# A nanobody against a DUF5655 domain: substitutions at the interface

The target is a DUF5655 domain-containing protein from Actinomycetes.

Target sequence: MSAILDGMPTRWTCPRCDREFARAGQGHTCVPGCTVEETFAGKAPWQRSVYDAVLEHLRTLGDVHEDAVKVGVFLKRDRKLAELRPRSRDVLVYLWLPSPVETARIAPASWASGPRVGHKLSLRAVSDVDDEVRGWLTAAFAVS

Starting nanobody, numbered sequentially from its first residue: EVQLVESGGGLVQAGGSLRLSCVASGITVETSFLAWYRQPPGNERDWVATIYLDITLYADSVKGRFTVSRDNAKNTLYLQMNSLEPEDTATYYCWDARYSIWGQGTLVTVSS

Predicted complex (target, then binder):
């Protein structure tokens, strides 16, 4: 039993991929976990700075579990709140929001369904993590 | 057309209290994801508090002193600020997440 039982729900560790999930036997794409450093290995430094700025804001709100795989990092509380994928020209961000939001910067993902709506946005510089983006991160955090 | 209009700012002495209002039109405050931000003089805009349905969240710097609330009949968002400190001096804004709309802001000055 970990010390986090006193402050957080117990997490289940998948015996195949060693990644942590909210429920025992939770369905997932079972790929090997890695470190956040490994996810960003070979990526531009500004892309790691984008990731760090997102985490900095979320950590002012509360604890967030970083579930890293080679292609990206899932950010989780009781549920996934975000996913960040460093790509050749951006950092792609998926956010799970309480209702559909559509502006020039963010729109529902085509696969989105369910009570929370998956959205995607593209961040192309660390300065793109601004009050607007931090506002949507707060919304995703609040409902996760 | 969505509009947010803040009011209630002014000069207050340290230790005092002030209530800010944000009157909304074009959205329904009861079901909206709304937040308060503040911009201290010469600084970036910082998140203060969020309200969505029965969920409220606060920045560490204001927890226990500030309370966000709403009056659905008046379609108005409130920020009750107690135990004010000089570092709370800022222009306060409300924000709507769905449309990413800001109000014009209301200035709060806290004197020592």
């Amino acid at each position: 039993m970990s010390a986090i039982l006193d402050g957080m729900p117990t997490r289940w560790t998948c015996p195949r991929c060693d990644r942590e999930f909210a429920r025992a036997g939770q369905g997932h794409t079972c790929v090997p976990g890695c470190t956040v450093e490994e996810t960003f290995a070979g990526k531009a430094p500004w892309q790691r700075s984008v990731y760090d700025a997102v985490l900095e804001h979320l950590r002012t709100l509360g604890d967030v579990h970083e579930d890293a795989v080679k292609v990206g990092v899932f950010l989780k509380r009781d549920r996934k709140l975000a996913e960040l994928r460093p790509r050749s020209r951006d950092v792609l961000v998926y956010l799970w929001l309480p209702s559909p939001v559509e502006t020039a910067r963010i729109a529902p993902a085509s696969w989105a369904s369910g009570p929370r709506v998956g959205h995607k946005l593209s961040l192309r510089a660390v300065s793109d993590v601004d009050d607007e983006v931090r506002g949507w991160l707060t919304a995703a955090f609040a409902v996760s | 057309e969505v509009q947010l209009v803040e009011s209630g700012g002014g000069l207050v002495q340290a230790g005092g209290s002030l209530r800010l209002s944000c009157v909304a039109s074009g959205i329904t405050v009861e079901t909206s994801f709304l937040a308060w931000y503040r911009q201290p003089p010469g600084n970036e805009r910082d998140w203060v508090a969020t309200i969505y349905l029965d969920i409220t969240l606060y920045a560490d710097s204001v927890k226990g002193r500030f309370t966000v609330s709403r009056d659905n009949a008046k379609n108005t968002l409130y920020l009750q600020m107690n135990s004010l400190e000089p570092e709370d001096t800022a222009t306060y804004y409300c924000w709507d997440a769905r449309y990413s709309i800001w109000g014009q802001g209301t200035l709060v000055t806290v004197s020592s």

Every structure and every verdict on binding described here was computed; none of it was measured at the bench.

## Ser100 to Asn

In this variant, Ser100 of the starting nanobody, the first parent, became Asn. The substitution was predicted to impair binding severely, and the parent stayed as it was. Ser100 lies in CDR3, where it hydrogen-bonded to the target's Glu132 and rested against the same residue. With Asn there, the model gave no dependable placement for the interface, so the new contacts cannot be read. Asn is also polar and could in principle hydrogen-bond, so the likelier problem is its larger size at a spot that suited a very small side chain.

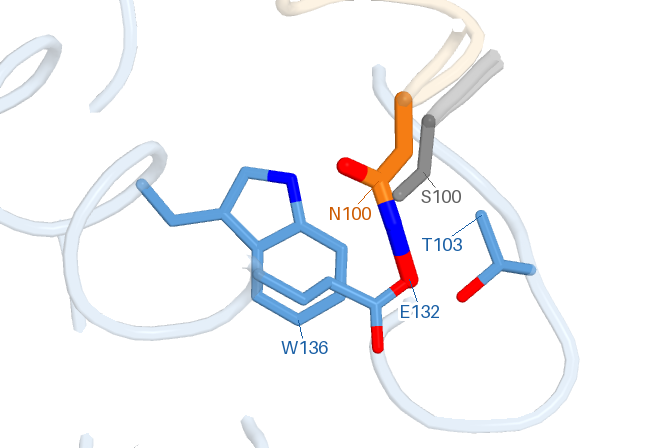
Ser100 to Asn in close-up, with the old side chain in gray, the new one in orange and the target's Thr103, Glu132 and Trp136 in blue. Each close-up shows one of several predicted models, with close polar atoms joined by dashes; a bond that most other predictions lack is treated as absent in the text.

## Ala97 to Leu

Ala97, also in CDR3, was replaced by Leu. The variant was predicted to bind worse than the parent, and the substitution was not kept. In the parent, the backbone of Ala97 hydrogen-bonded to the target's Trp136, while its small side chain made no notable contact. Leu97 lost that hydrogen bond and instead sat against the target's Pro98, Val101 and Ala139. Elsewhere, the binder's Glu44 gained a salt bridge with Arg134 of the target, but Tyr37 lost its side-chain hydrogen bond to the backbone of Asp131, and Thr50 lost its contact with Thr138. The new apolar contacts were apparently poor compensation, perhaps because the bulkier side chain disturbed the fit around it.

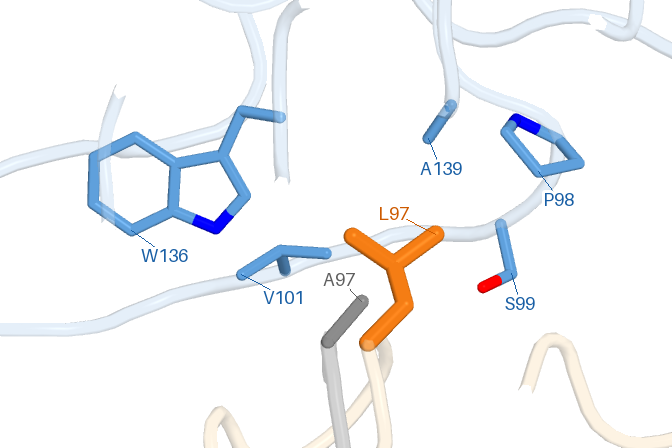
Ala97 to Leu, shown with Pro98, Ser99, Val101, Trp136 and Ala139 of the target.

## Phe33 to Lys

Here Phe33, in CDR1, became Lys. Affinity was expected to fall sharply, and the parent was retained. Phe33 had lain against the target's Thr138, Ala139 and Ala142, a largely apolar patch of helix. The model could not place the Lys variant with any confidence, so no replacement contacts can be described. A reasonable inference is that a positive charge is poorly suited to a surface that offered Phe33 mostly small, apolar neighbors.

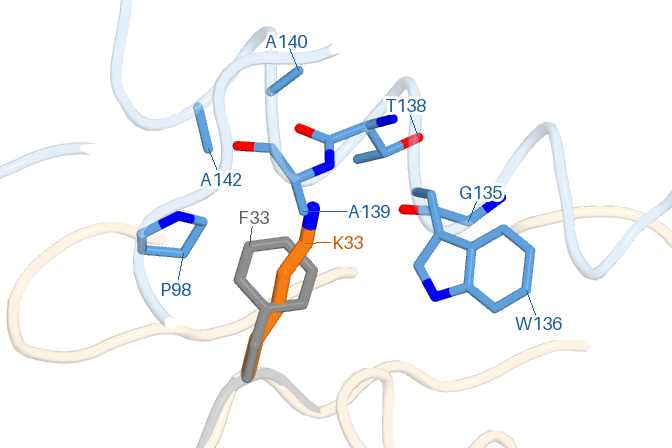
Phe33 to Lys, with the variant laid onto the earlier design's pose, near the target's Pro98, Gly135, Trp136, Thr138, Ala139, Ala140 and Ala142.

## Phe33 to Met with Tyr52 to Thr

Two substitutions came together in this variant: Phe33 to Met in CDR1 and Tyr52 to Thr in CDR2. The pair was predicted to improve binding, and both changes were carried forward into a new parent. Phe33 had touched Thr138, Ala139 and Ala142 of the target; Met33 rested on Pro98 instead. Tyr52 had lain against Pro98 and Val143, whereas Thr52 made only light contact with Pro98, Ala139, Ala142 and Val143. Tyr37 also lost its side-chain hydrogen bond to the backbone of Gly135. On paper the interface looks thinner, so the contacts do not explain the gain, and this variant alone cannot show which substitution mattered.

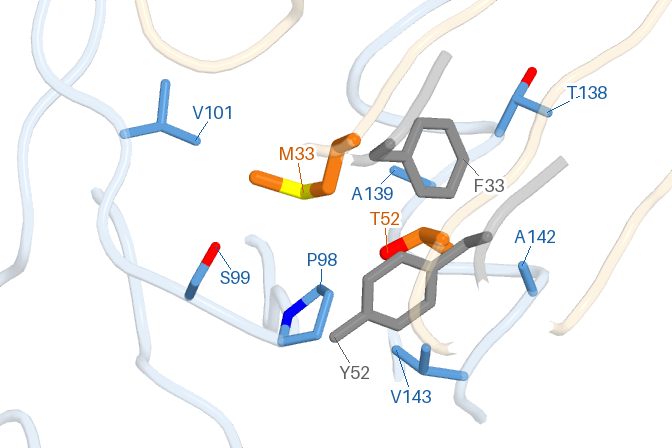
Phe33 to Met and Tyr52 to Thr, with the target's Pro98, Ser99, Val101, Thr138, Ala139, Ala142 and Val143.

## Thr52 to Tyr

This substitution returned position 52 to Tyr while leaving Met33 in place. The variant was predicted to bind worse than the parent, so Thr52 remained. Tyr52 recovered its fuller contact with the target's Pro98 and Val143, in place of the light touches Thr52 had made there and on Ala139 and Ala142. More contact did not bring better predicted binding; the large aromatic ring may simply be too bulky here. The comparison also isolates position 52: alongside Met33, Thr was favored over Tyr. It leaves the separate contribution of Met33 unknown.

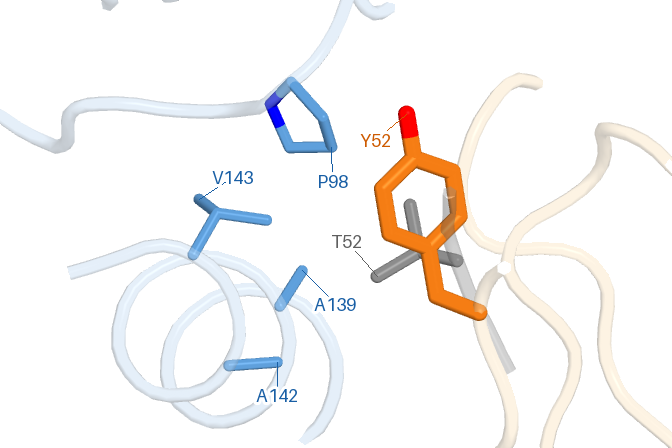
Thr52 to Tyr, alongside Pro98, Ala139, Ala142 and Val143 of the target.

## Leu57 to Tyr with Tyr99 to Phe

Leu57 in CDR2 became Tyr, and Tyr99 in CDR3 became Phe. Together they were predicted to impair binding, and neither was kept. Leu57 had rested on the target's Ala142; Tyr57 reached Leu61 and Phe141 as well. Phe99 kept a faint contact with Thr103 but lost the one Tyr99 had made with Glu102. Around them, Thr52 made firmer contact with Ala142, while Trp47 of the binder lost its contact with Thr138. The broader reach of Tyr57 did not translate into a predicted benefit, and because the two changes were made together, the penalty cannot be assigned to either.

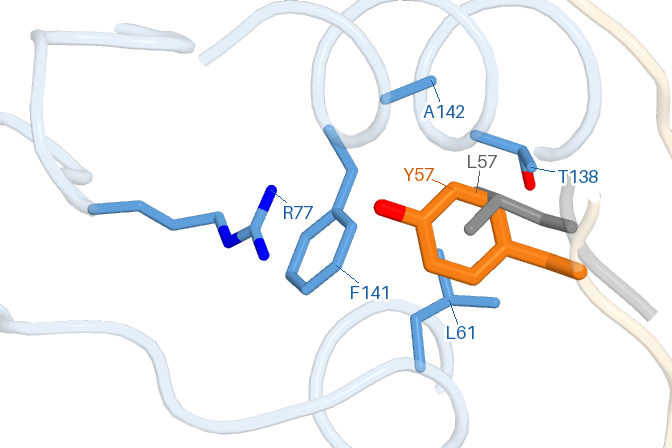
Leu57 to Tyr, shown with the target's Leu61, Arg77, Thr138, Phe141 and Ala142.

## Ala97 to Leu, alongside Met33 and Thr52

The same CDR3 substitution was now made in the newer parent. Once more it was predicted to bind worse, and Ala97 stayed. This time Leu97 preserved the backbone hydrogen bond to the target's Trp136 and added side-chain contact with that residue. Arg45 gained contact with Asp131, and Thr52 with Pro98 and Ala139. Since the hydrogen bond survived, its loss cannot be the whole reason Leu was disfavored in both parents. The added bulk is the common factor, though the contacts do not show what it costs.

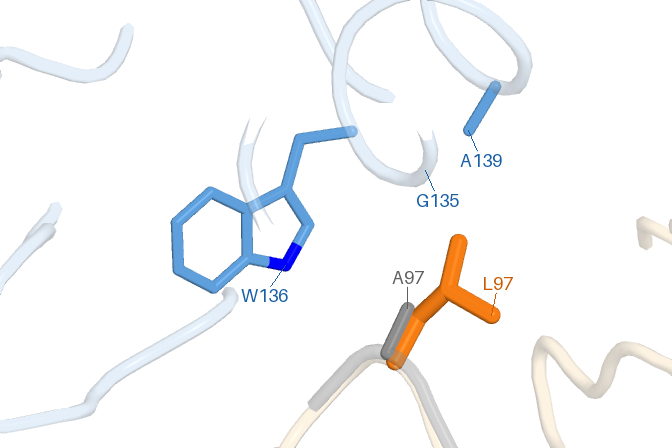
Ala97 to Leu in the parent carrying Met33 and Thr52, with Gly135, Trp136 and Ala139 of the target.

## Ala97 to Phe

Ala97 was next exchanged for Phe, a larger and aromatic side chain. Binding was predicted to be far worse, and the parent was unchanged. Phe97 spread across the target's Leu97, Pro98, Val101, Trp136 and Ala139, but the backbone hydrogen bond to Trp136 was gone. Arg45 again gained contact with Asp131. Here a wealth of apolar contact accompanied a large predicted loss, which fits the idea that this position has little tolerance for size.

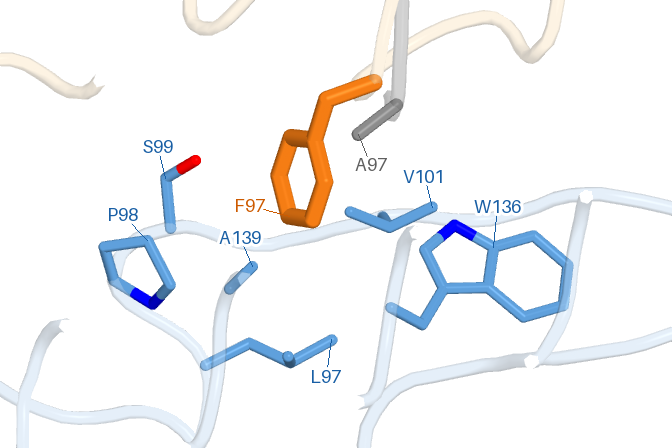
Ala97 to Phe, among the target's Leu97, Pro98, Ser99, Val101, Trp136 and Ala139.

## Thr50 to Val with Arg98 to Lys

This variant combined Thr50 to Val in CDR2 with Arg98 to Lys in CDR3. It was predicted to bind worse than the parent, and both positions kept their original residues. Thr50 had touched the target's Thr138; Val50 did so too and added Ala139. At position 98, the backbone-to-backbone hydrogen bond with Glu102 was the same with Lys as with Arg. Several contacts appeared elsewhere: Tyr37 hydrogen-bonded through its side chain to the backbone of Gly135, Asp46 formed a salt bridge with Arg134, and Trp47 met His57. Against these, Ser100 lost its packing against Glu132. That loss may have contributed, but the contacts as a whole do not account for the result, nor do they separate the two substitutions.

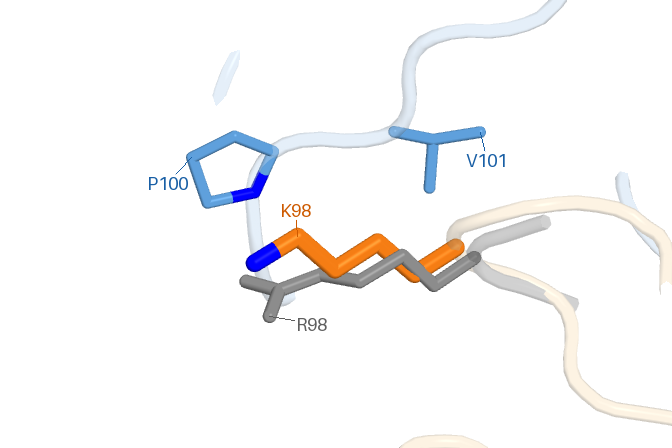
Arg98 to Lys from the paired variant, near Pro100 and Val101 of the target.

## Thr52 to Trp

Thr52 was replaced by Trp, the largest side chain placed at this CDR2 position. The substitution was expected to reduce affinity greatly, and Thr52 was retained. Trp52 lay against the target's Pro98 and Val143, the same pair that Tyr52 had contacted, and gave up the light touches on Ala139 and Ala142. As with Tyr, fuller contact with two residues came with poorer predicted binding. Excess bulk is the simplest explanation for both.

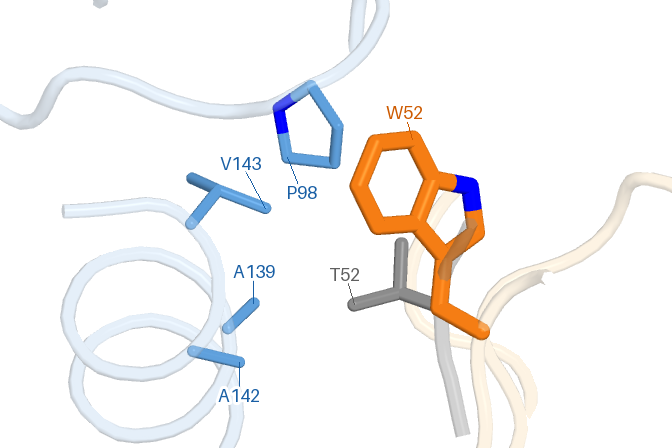
Thr52 to Trp, with the target's Pro98, Ala139, Ala142 and Val143.

## Leu53 to Met with Ala97 to Thr

Leu53 in CDR2 became Met, and Ala97 in CDR3 became Thr. The double variant was predicted to bind far worse, and neither change entered the parent. Leu53 had rested against the target's Pro98, and the backbone of Ala97 had hydrogen-bonded to Trp136. The variant's interface was not modelled reliably enough to say what became of either contact. Met is apolar like Leu, and Thr is only modestly larger than Ala, so chemistry alone offers no clear culprit, and the two effects remain entangled.

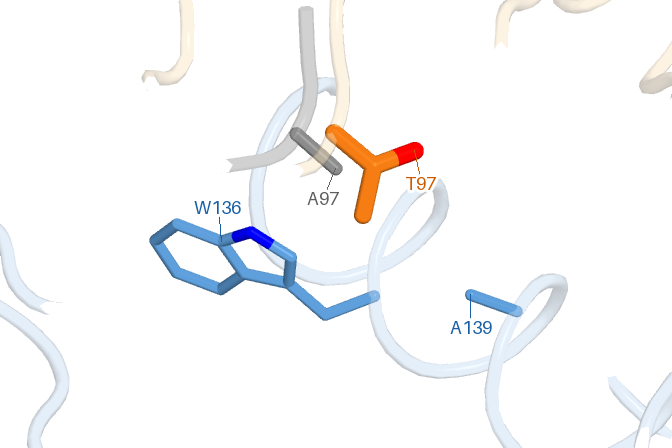
Ala97 to Thr, beside Trp136 and Ala139 of the target.

## Thr52 to Val

In this variant Thr52 became Val, a side chain of similar size but without the hydroxyl group. It was predicted to bind better than the parent, so Val52 was carried forward beside Met33. The light touches of Thr52 gave way to firmer contact with the target's Pro98, Ala139 and Ala142. An apolar side chain plausibly suits these apolar neighbors, and Val supplies one without the bulk of Tyr or Trp.

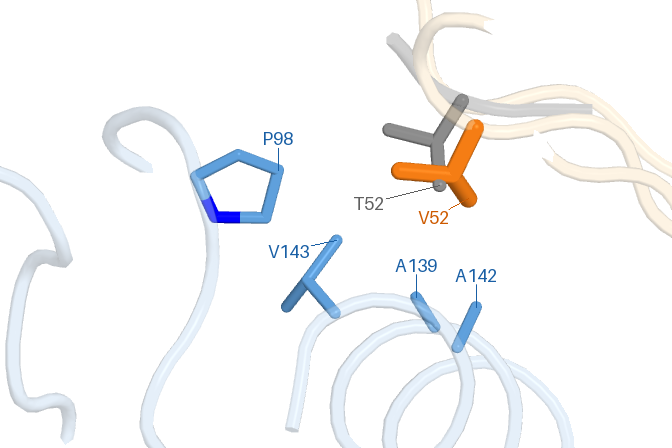
Thr52 to Val, facing the target's Pro98, Ala139, Ala142 and Val143.

## Leu57 to Tyr with Ala97 to Trp

Leu57 became Tyr once more, now paired with Ala97 to Trp. Predicted binding dropped steeply, and the parent with Met33 and Val52 stood. Before the change, Leu57 rested on the target's Ala142 and the backbone of Ala97 hydrogen-bonded to Trp136. No trustworthy arrangement emerged for the variant, so neither new side chain can be assigned contacts. The severity would be consistent with the trouble larger side chains met at position 97, but Tyr57 may have added to it.

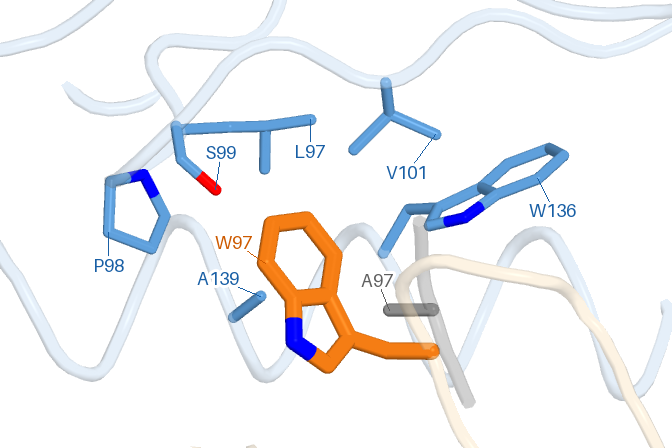
Ala97 to Trp, with Leu97, Pro98, Ser99, Val101, Trp136 and Ala139 of the target.

## Arg98 to Lys

Arg98 to Lys was now made on its own. It was predicted to bind about as well as the parent, and Arg98 was kept. The backbone-to-backbone hydrogen bond with the target's Glu102 was present before and after. Both side chains are positively charged, and the contact recorded here runs through the backbone, so a near-neutral result is unsurprising. It also hints that Thr50 to Val was the more harmful half of the earlier pair, although that pair was judged in a parent with Thr52.

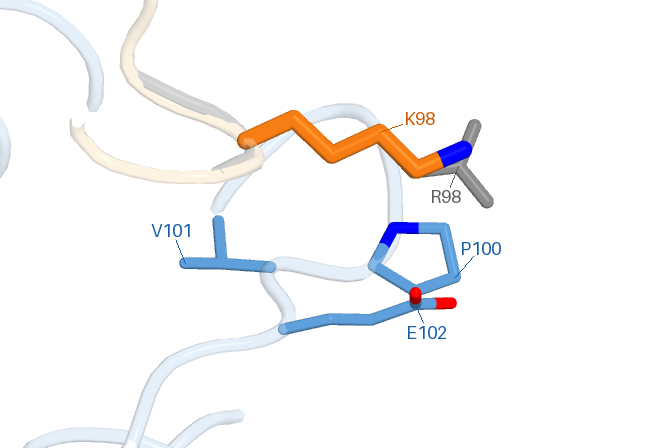
Arg98 to Lys as a single substitution, near the target's Pro100, Val101 and Glu102.

## Ser100 to Arg

Ser100 was replaced by Arg, a long, positively charged side chain. The variant was predicted to bind far worse, leaving Ser100 in place. Ser100 had hydrogen-bonded to the target's Glu132 and lain against it. No reliable pose was available for Arg100. Opposite charges might have been expected to draw Arg toward Glu132, yet any such attraction evidently did not rescue the prediction. As with Asn, size is the likelier obstacle.

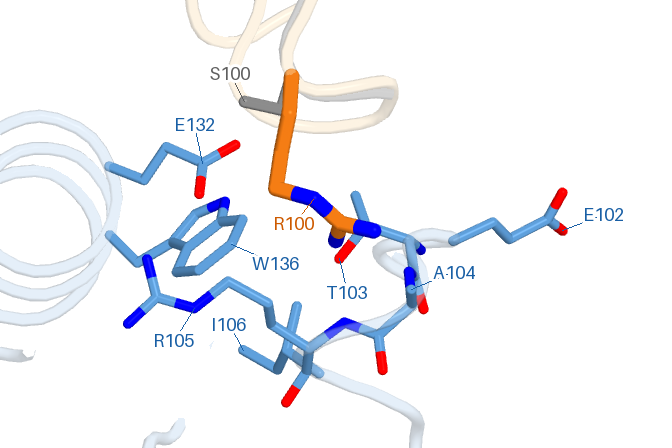
Ser100 to Arg, with the variant laid onto the earlier design's pose, near Glu102, Thr103, Ala104, Arg105, Ile106, Glu132 and Trp136 of the target.

## Leu57 to His

Leu57 in CDR2 became His. This was predicted to impair binding, and Leu57 was retained. Leu57 had touched the target's Ala142; His57 kept that contact and added Phe141. The extra contact evidently did not offset the change, perhaps because a polar ring is less at ease than Leu beside these apolar residues.

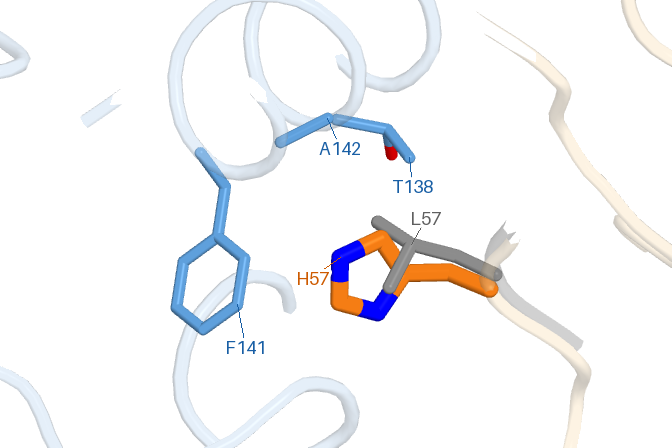
Leu57 to His, with the target's Thr138, Phe141 and Ala142.

## Arg98 to His

Arg98 was exchanged for His. Predicted affinity was essentially unchanged, and the parent kept Arg98. The backbone hydrogen bond with the target's Glu102 disappeared, while His98 hydrogen-bonded to Ser99 and rested against Val101. The new contacts may roughly have balanced the lost one.

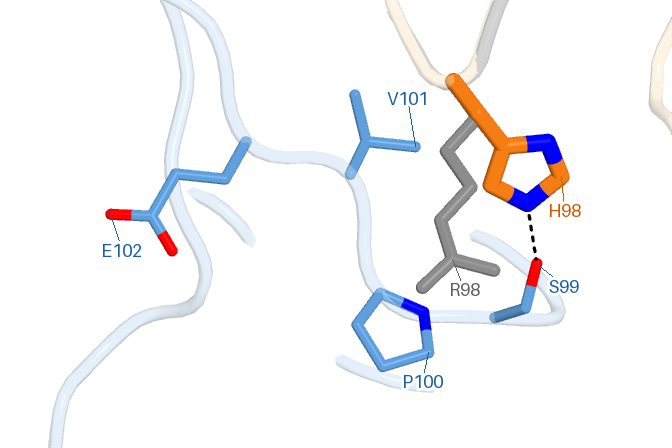
Arg98 to His, beside Ser99, Pro100, Val101 and Glu102 of the target.

## The resulting design

The best design of the run was the parent carrying Met33 and Val52, its only two differences from the starting nanobody. It was predicted to bind far better than that starting point, and its interface was modelled with confidence.

Best design: EVQLVESGGGLVQAGGSLRLSCVASGITVETSMLAWYRQPPGNERDWVATIVLDITLYADSVKGRFTVSRDNAKNTLYLQMNSLEPEDTATYYCWDARYSIWGQGTLVTVSS

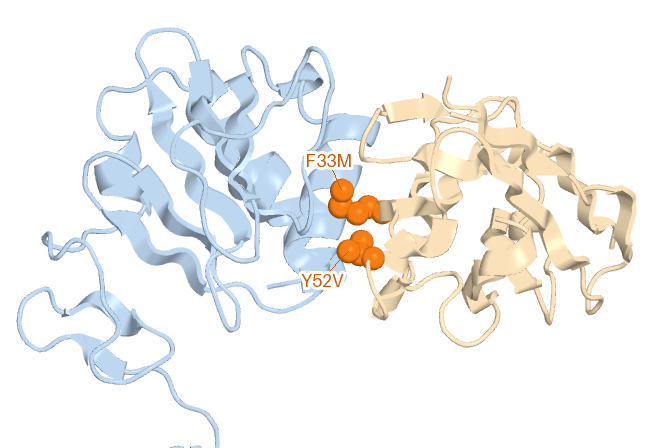
The whole final complex, with the target in pale blue, the binder in pale orange and the side chains that differ from the start as orange spheres.

## What this target wants from a binder

The predictions favor a compact, apolar side chain at position 52, facing the target's Pro98, Ala139 and Ala142. Val was preferred to Thr, and Thr to Tyr or Trp, so filling this site with an aromatic ring is best avoided. Position 33 also seems to want an uncharged, apolar residue: Lys fared very badly, while Met was accepted as part of a favorable pair. Whether Met itself beats Phe was never isolated.

In CDR3, the predictions favor keeping position 97 as small as Ala, whose backbone can bond to Trp136. Leu was disfavored twice and Phe more strongly; Thr and Trp appeared only in poor pairs, so their own effects are less certain. Position 100 calls for Ser beside Glu132, since both Asn and Arg were heavily penalized. Position 98 is forgiving, with Arg, Lys and His predicted to be nearly equivalent.

Leu is the favored residue at position 57, against Ala142. His was worse there, and Tyr appeared only in unfavorable pairs. Thr50 is prudent to keep, though the evidence against Val is indirect.

Other contacts were never tested by substitution. Arg45 pairs its positive charge with Asp131, Tyr37 and Trp102 meet the same residue, Trp47 covers Leu61 and Thr138, Ile55 touches Ala142, and Trp95 lies against Glu132, Gly135 and Trp136. They are sensible to preserve, but their importance is inferred from the model alone. The broader lesson is that added contact was a poor guide here: at positions 52 and 97, larger side chains often touched more of the target and were still predicted to bind worse.